A tyrosine on one of the target's helices lies in the middle of the site, with isoleucines, a phenylalanine and a valine to one side and a second tyrosine to the other. The target is a small peptidoglycan-associated lipoprotein from Mesobacillus, possibly just one domain of it, and the binder is a nanobody. Every structure and binding effect described here is computed, and none is measured.

Target sequence: MELNEDIKQIVFFSDDENYKQEASYYDAIIELKKEYPAEFENIVVISAANANKYYDLFKVNKFPAILIVHQEQVLANVNGIVSKDQIIEPLSAVLNND

Starting nanobody: QVQLVESGGGLVQAGGSLRLACIASGRTSDVYVYAWFRQAPGKEREFVAAINTLIDRTYYGESVKGRFTISRDNAKNTVYLQMNRLKPEDTAVYFCAAAQKFADDLTLPSNYDFWGQGTQVTVSS

In silico complex, binder last:
Amino acid sequence: MELNEDIKQIVFFSDDENYKQEASYYDAIIELKKEYPAEFENIVVISAANANKYYDLFKVNKFPAILIVHQEQVLANVNGIVSKDQIIEPLSAVLNND
Amino acid sequence: QVQLVESGGGLVQAGGSLRLACIASGRTSDVYVYAWFRQAPGKEREFVAAINTLIDRTYYGESVKGRFTISRDNAKNTVYLQMNRLKPEDTAVYFCAAAQKFADDLTLPSNYDFWGQGTQVTVSS
């Protein structure tokens, strides 16, 4: 998976086997894409089965998870079973800080 | 609002391959899941595969996992089902379905808002 270091990159770690628990993440992505289309147009999706090869870089071991990454630094990390607003608020804060 | 038209069905020998297409038209920007279901005579509709349009995540029924591949061409509003290593038990009418919301269970026909007319797939030995 190749990340674009020129932008704040959205990375979504999705659990293939428990998609039912990801509804709040899908709803958040739909809403955020309306305000930040460039960042979400380039969303990178990684399956939980492949997440361990990215552990040293991203430190993700709870799924689902959504991160904002820029120049190999994690700027935001929301993980686990959370509400839509618990995803939108921290991501919006980072995306608004140009 | 969303119309679905399947094509690509036909007669094929066991072990062969077939590719189904489903062309979507209308308010397709609001579709979040496309799926294929199939129905053999005297049986209930069976979930085959689904694709999440938000992140292109794919889902498969156990009987087809490893043999069938669902995919999408967003520019053509078309969903495909590539069927490999076909068996006589794959014989059925295949239906394309679409949903305008994410549901708890993608395998339930009741969670899909729009349906195509179906295309017949017959696998002979």

Numbering runs sequentially along each chain and follows no antibody scheme. The central tyrosine is target Y26. In the starting model, binder L54 in CDR2 rests against target Y26, I29 and I30, and binder I55 against target F12, Y26 and V45. Binder R57 reaches target S14 and D16, and binder Y59 meets target Y19. From CDR3, F102 touches target Y26, D105 touches target K20, and L106 lies against target Y19 and hydrogen-bonds to it through the backbone. CDR1 contributes Y32, against target I30. Each design is made from, and compared with, the best sequence so far, called the template. Mutations are always in the binder.

My read on R57->N is a probable gain in predicted affinity. The arginine in CDR2 forms a hydrogen bond to target S14 and a salt bridge with target D16. Asparagine gives up the salt bridge but keeps the hydrogen bond and still rests against D16. A short amide may serve this polar spot with less flexibility to lose on binding. This design becomes the template.

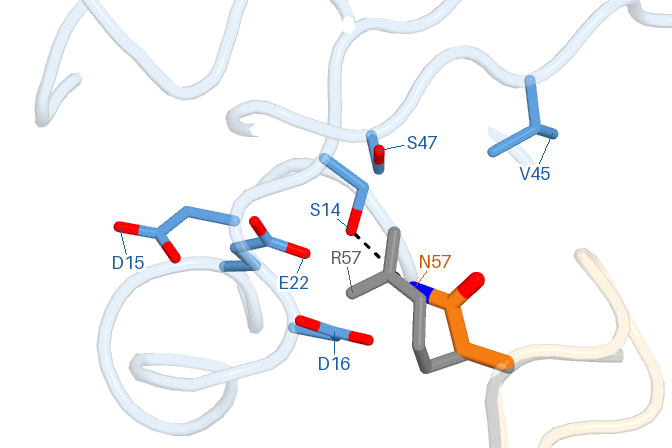
R57->N near target S14, D16 and V45, with the old side chain in gray, the new one in orange and target residues in blue. Dashes in these pictures mark polar contacts in a single prediction; a bond that most other predictions lack is treated as absent in the text.

The sequence containing Y32->S is predicted to bind far more loosely. The tyrosine covers target I30, and with serine the complex has no reliable modelled arrangement, so there are no new contacts to read. This template seems to depend on the ring, either for covering I30 or for supporting the neighboring loops.

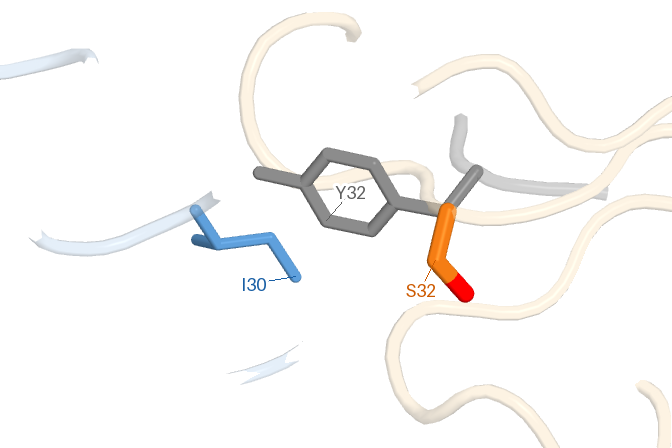
Y32->S beside target I30.

Next is I55->K/L106->V, and predicted binding worsens sharply. Two hydrophobic contacts change at once: I55 against target F12, Y26 and V45, and L106 against target Y19. The binder can no longer be placed with confidence. A charge in a nonpolar patch is a plausible cause, but this design cannot separate it from the shortening of the leucine.

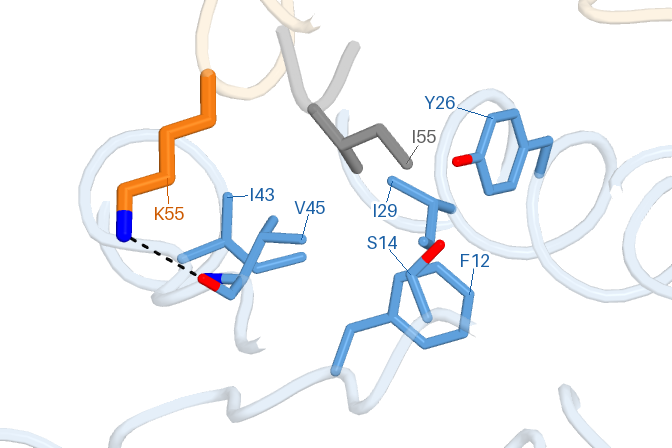
I55->K with target F12, Y26, I29 and V45 among the surrounding residues.

In the modelled complex, L108->D is affinity-neutral. Neither leucine nor aspartate at this CDR3 position makes a lasting contact with the target, which probably explains why so large a chemical change matters so little. The template keeps its leucine.

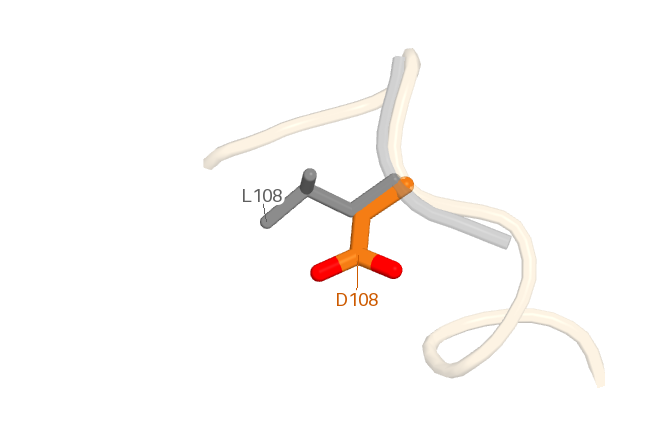
L108->D, with no target residue close enough to draw.

For Y32->I, I read the prediction as a loss in affinity. Isoleucine still meets target I30, as the tyrosine does, but binder F102 loses its own contact with I30 and picks up target Y19. Hydrophobic contact alone apparently does not replace the tyrosine here, and the shift suggests that positions 32 and 102 influence each other.

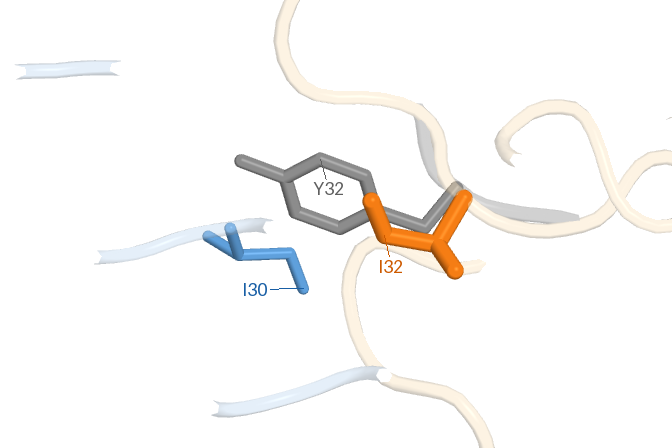
Y32->I beside target I30.

With N57->R/N111->D, the nanobody is expected to bind more loosely. The restored arginine lies against target D16, but this time shows neither a hydrogen bond to target S14 nor a salt bridge. Position 111 in CDR3 stays clear of the target as either residue. The result agrees with the earlier preference for asparagine at 57, although an indirect effect of D111 cannot be excluded.

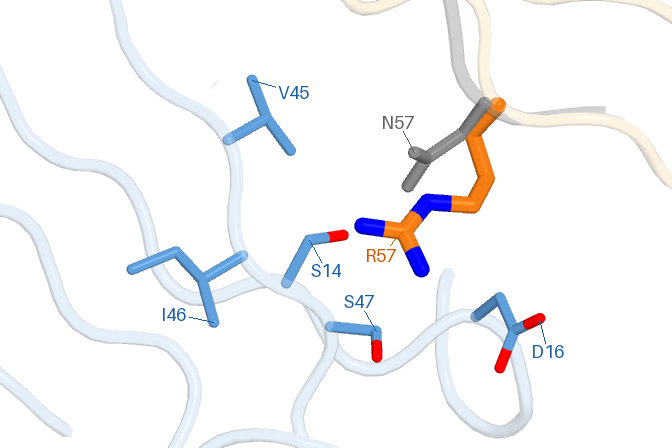
N57->R near target S14, D16 and V45.

The pair Y32->R/F102->T brings a steep fall in predicted binding. In the template, Y32 covers target I30, and F102 covers target Y26 and I30. Swapping both rings for polar side chains leaves no trustworthy model of the complex. Too much nonpolar cover may be stripped from the helix at once, and neither mutation can be blamed alone.

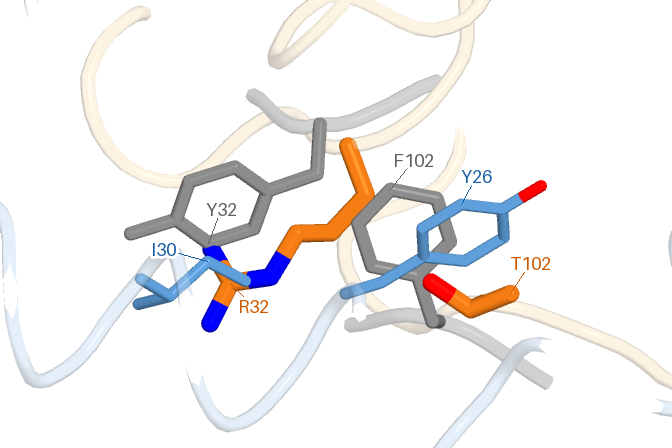
Y32->R/F102->T beside target Y26 and I30.

The Y59->K/D104->P variant is strongly affinity-reducing in the prediction. Binder Y59 lies against target D16 and Y19 in the template, while binder D104 only grazes target Y19 and K20. The variant finds no convincing position on the target. Lysine removes a flat aromatic surface and proline constrains the CDR3 backbone, so either could be responsible.

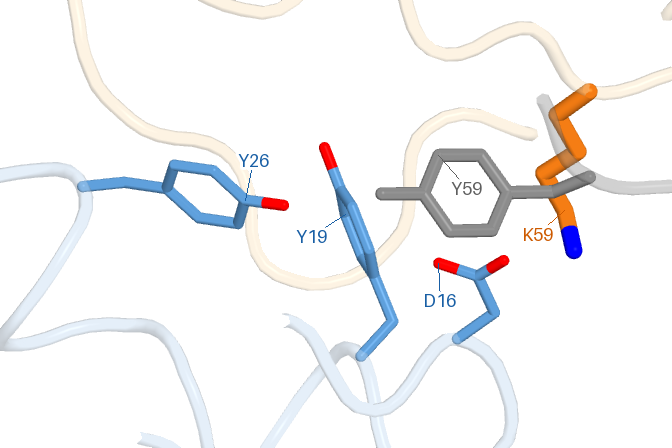
Y59->K near target D16, Y19 and Y26.

My read on N52->I/L54->I is that modelled affinity probably drops. Position 52 goes from brushing target Y26 to resting firmly on it, and I54 touches target I29 as well as the Y26 and I30 that leucine contacts. The contacts look fuller and do not explain the loss. Two side chains branched close to the backbone might strain CDR2, but that is a guess.

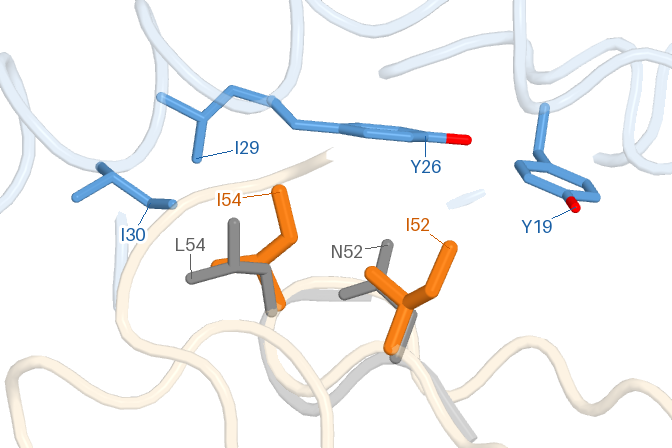
N52->I/L54->I with target Y19, Y26, I29 and I30.

The sequence carrying F102->V is predicted to bind more tightly. Phenylalanine spans target Y26 and I30, whereas valine touches only Y26. Losing a contact does not itself explain a gain, though a compact hydrophobic group may fit against the tyrosine more comfortably than a second ring. V102 joins N57 in the template.

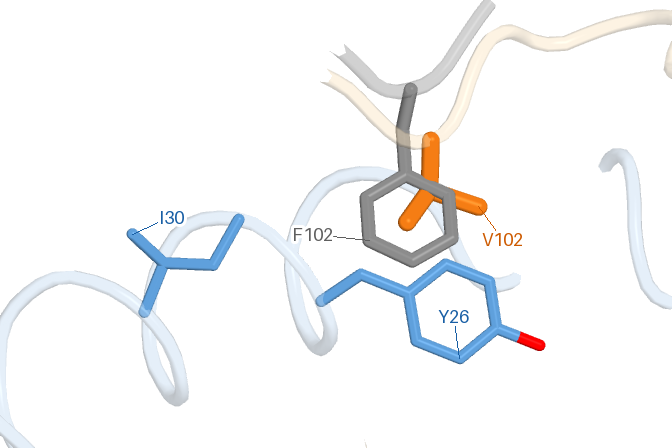
F102->V beside target Y26 and I30.

For Y32->S/K101->R, predicted binding improves. Lysine at 101 in CDR3 has no lasting target contact, but arginine lies against target D27 and forms a salt bridge with it. Serine at 32 only skims target I30, and binder Y59 loses its contact with target D16. The same serine is very costly on its own in the earlier template, so its effect appears to depend on its surroundings, which now include V102 and R101. The salt bridge is an attractive explanation for the gain, but arginine is not tested alone. Both mutations enter the template.

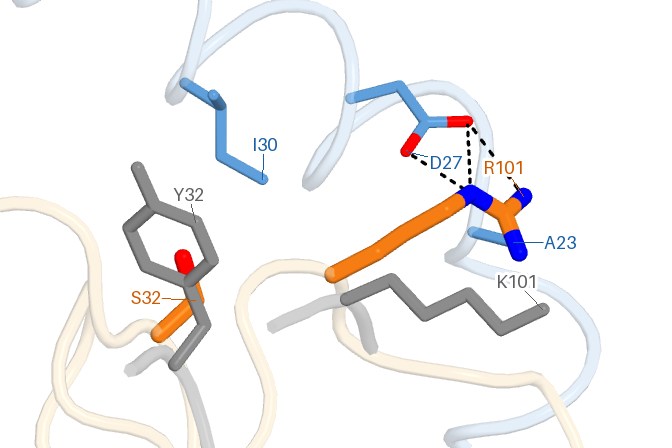
Y32->S/K101->R with target A23, D27 and I30.

Against the target, A103->S/D104->S is computed to be affinity-neutral. Position 103 just brushes target Y19 as alanine or serine. Position 104 trades the aspartate's contact with target K20 for glancing ones with Y19 and K20. This stretch of CDR3 seems to tolerate small polar residues, and the template is unchanged.

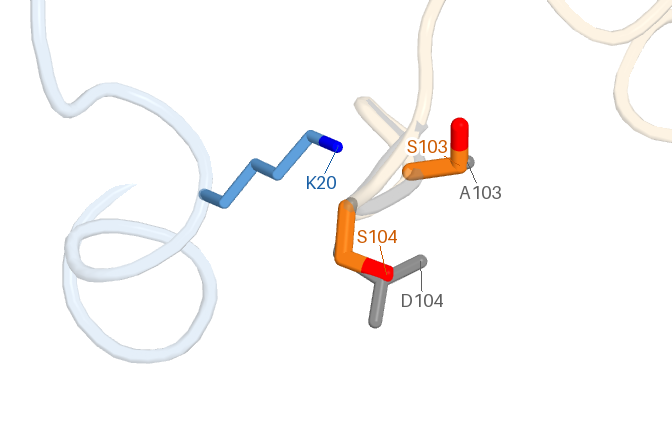
A103->S/D104->S near target K20.

On I55->K alone, my read is a large loss in predicted affinity. Isoleucine sits among target F12, Y26 and V45, where strand and helix residues form a shared nonpolar patch. With lysine, no dependable complex emerges, presumably because its charge would be buried there without a partner. This mutation could also account for the earlier I55->K/L106->V result, which leaves the effect of V106 unknown.

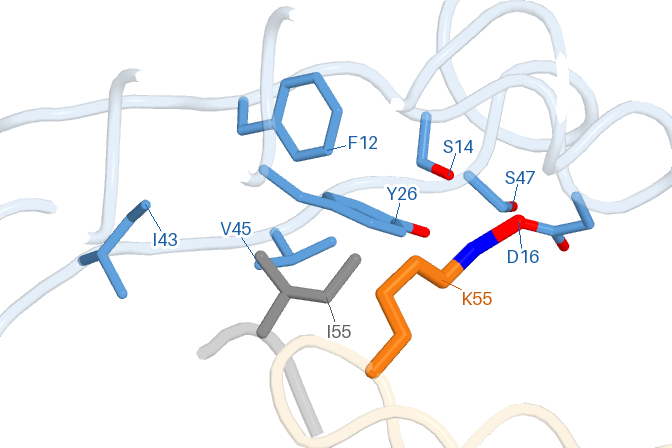
I55->K with target F12, S14, Y26, I43 and V45 among the surrounding residues.

The nanobody containing L54->W is expected to bind much more loosely. Leucine fits against target Y26, I29 and I30, and tryptophan leaves the binder's placement uncertain. Both are hydrophobic, so size and shape are the likely problem: the rigid double ring may not fit where CDR2 meets the helix.

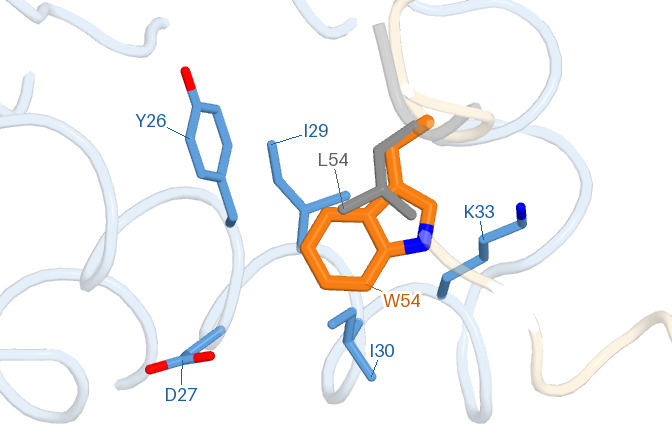
L54->W laid onto the template's pose, near target Y26, D27, I29, I30 and K33.

With Q100->E, predicted binding holds. Glutamine and glutamate both make only a fleeting contact with target I30, and binder Y59 regains its contact with target D16 without evident benefit. This CDR3 position seems too peripheral for the added charge to matter, and glutamine stays.

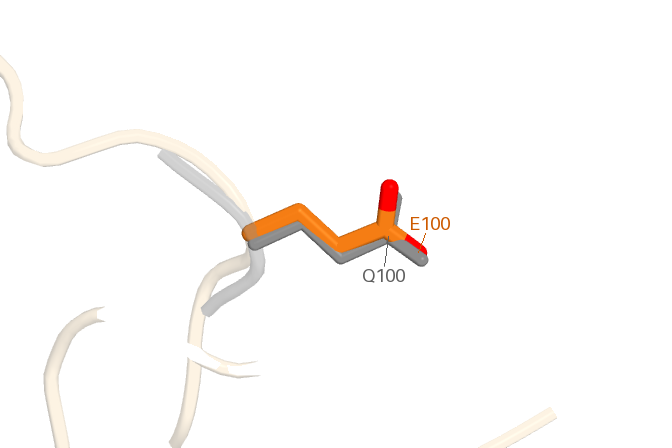
Q100->E, with no target residue near enough to be shown.

In the modelled complex, S29->D/D104->S is an affinity-neutral change. Position 29 in CDR1 makes no sustained contact before or after. Serine at 104 replaces the aspartate's contact with target K20 by light touches on Y19, K20 and A23. As in the other S104 design, the acid beside K20 appears dispensable. Neither mutation is kept.

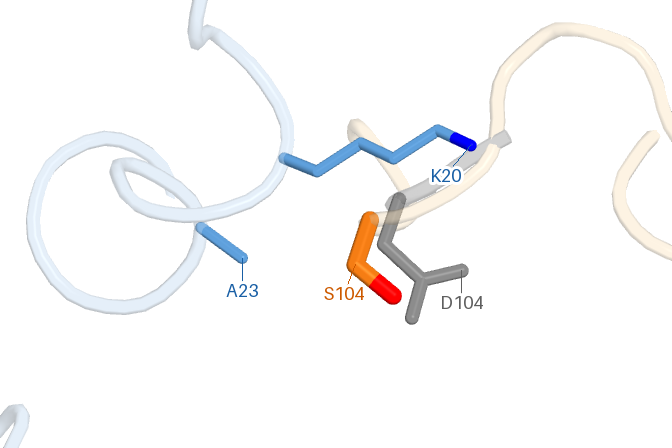
D104->S near target K20 and A23.

The best design overall is Y32->S/R57->N/K101->R/F102->V. It is predicted to bind far better than the starting nanobody, and its interface is modelled with confidence.

Final nanobody: QVQLVESGGGLVQAGGSLRLACIASGRTSDVSVYAWFRQAPGKEREFVAAINTLIDNTYYGESVKGRFTISRDNAKNTVYLQMNRLKPEDTAVYFCAAAQRVADDLTLPSNYDFWGQGTQVTVSS

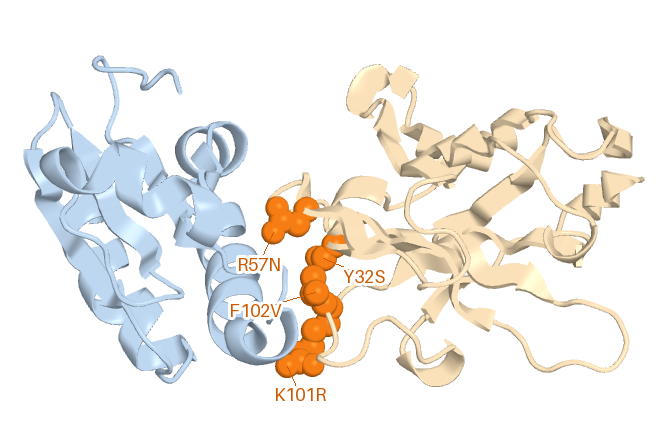
The final complex, with the target in pale blue, the binder in pale orange and side chains that differ from the start as orange spheres.

The predictions favor a binder that surrounds target Y26 with modestly sized aliphatic side chains: L54 toward target I29 and I30, I55 toward target F12 and V45, and V102 from CDR3. Around that core, they favor asparagine at binder 57 to hydrogen-bond with target S14, and the combination of S32 with an R101 that reaches target D27. Binder Y59 and L106 hold target Y19 in the final model and are reasonable to keep, although each is changed only alongside another mutation. Binder positions 29, 100, 103, 104 and 108 accept the polar substitutions tried, with no predicted gain.

The predictions argue against lysine at binder 55, tryptophan at 54, isoleucines at both 52 and 54, and the pairs R32/T102 and K59/P104. They also argue against replacing binder Y32 while F102 and K101 remain. At this site, the fit of a side chain with its neighbors appears to count for more than how many target residues it touches.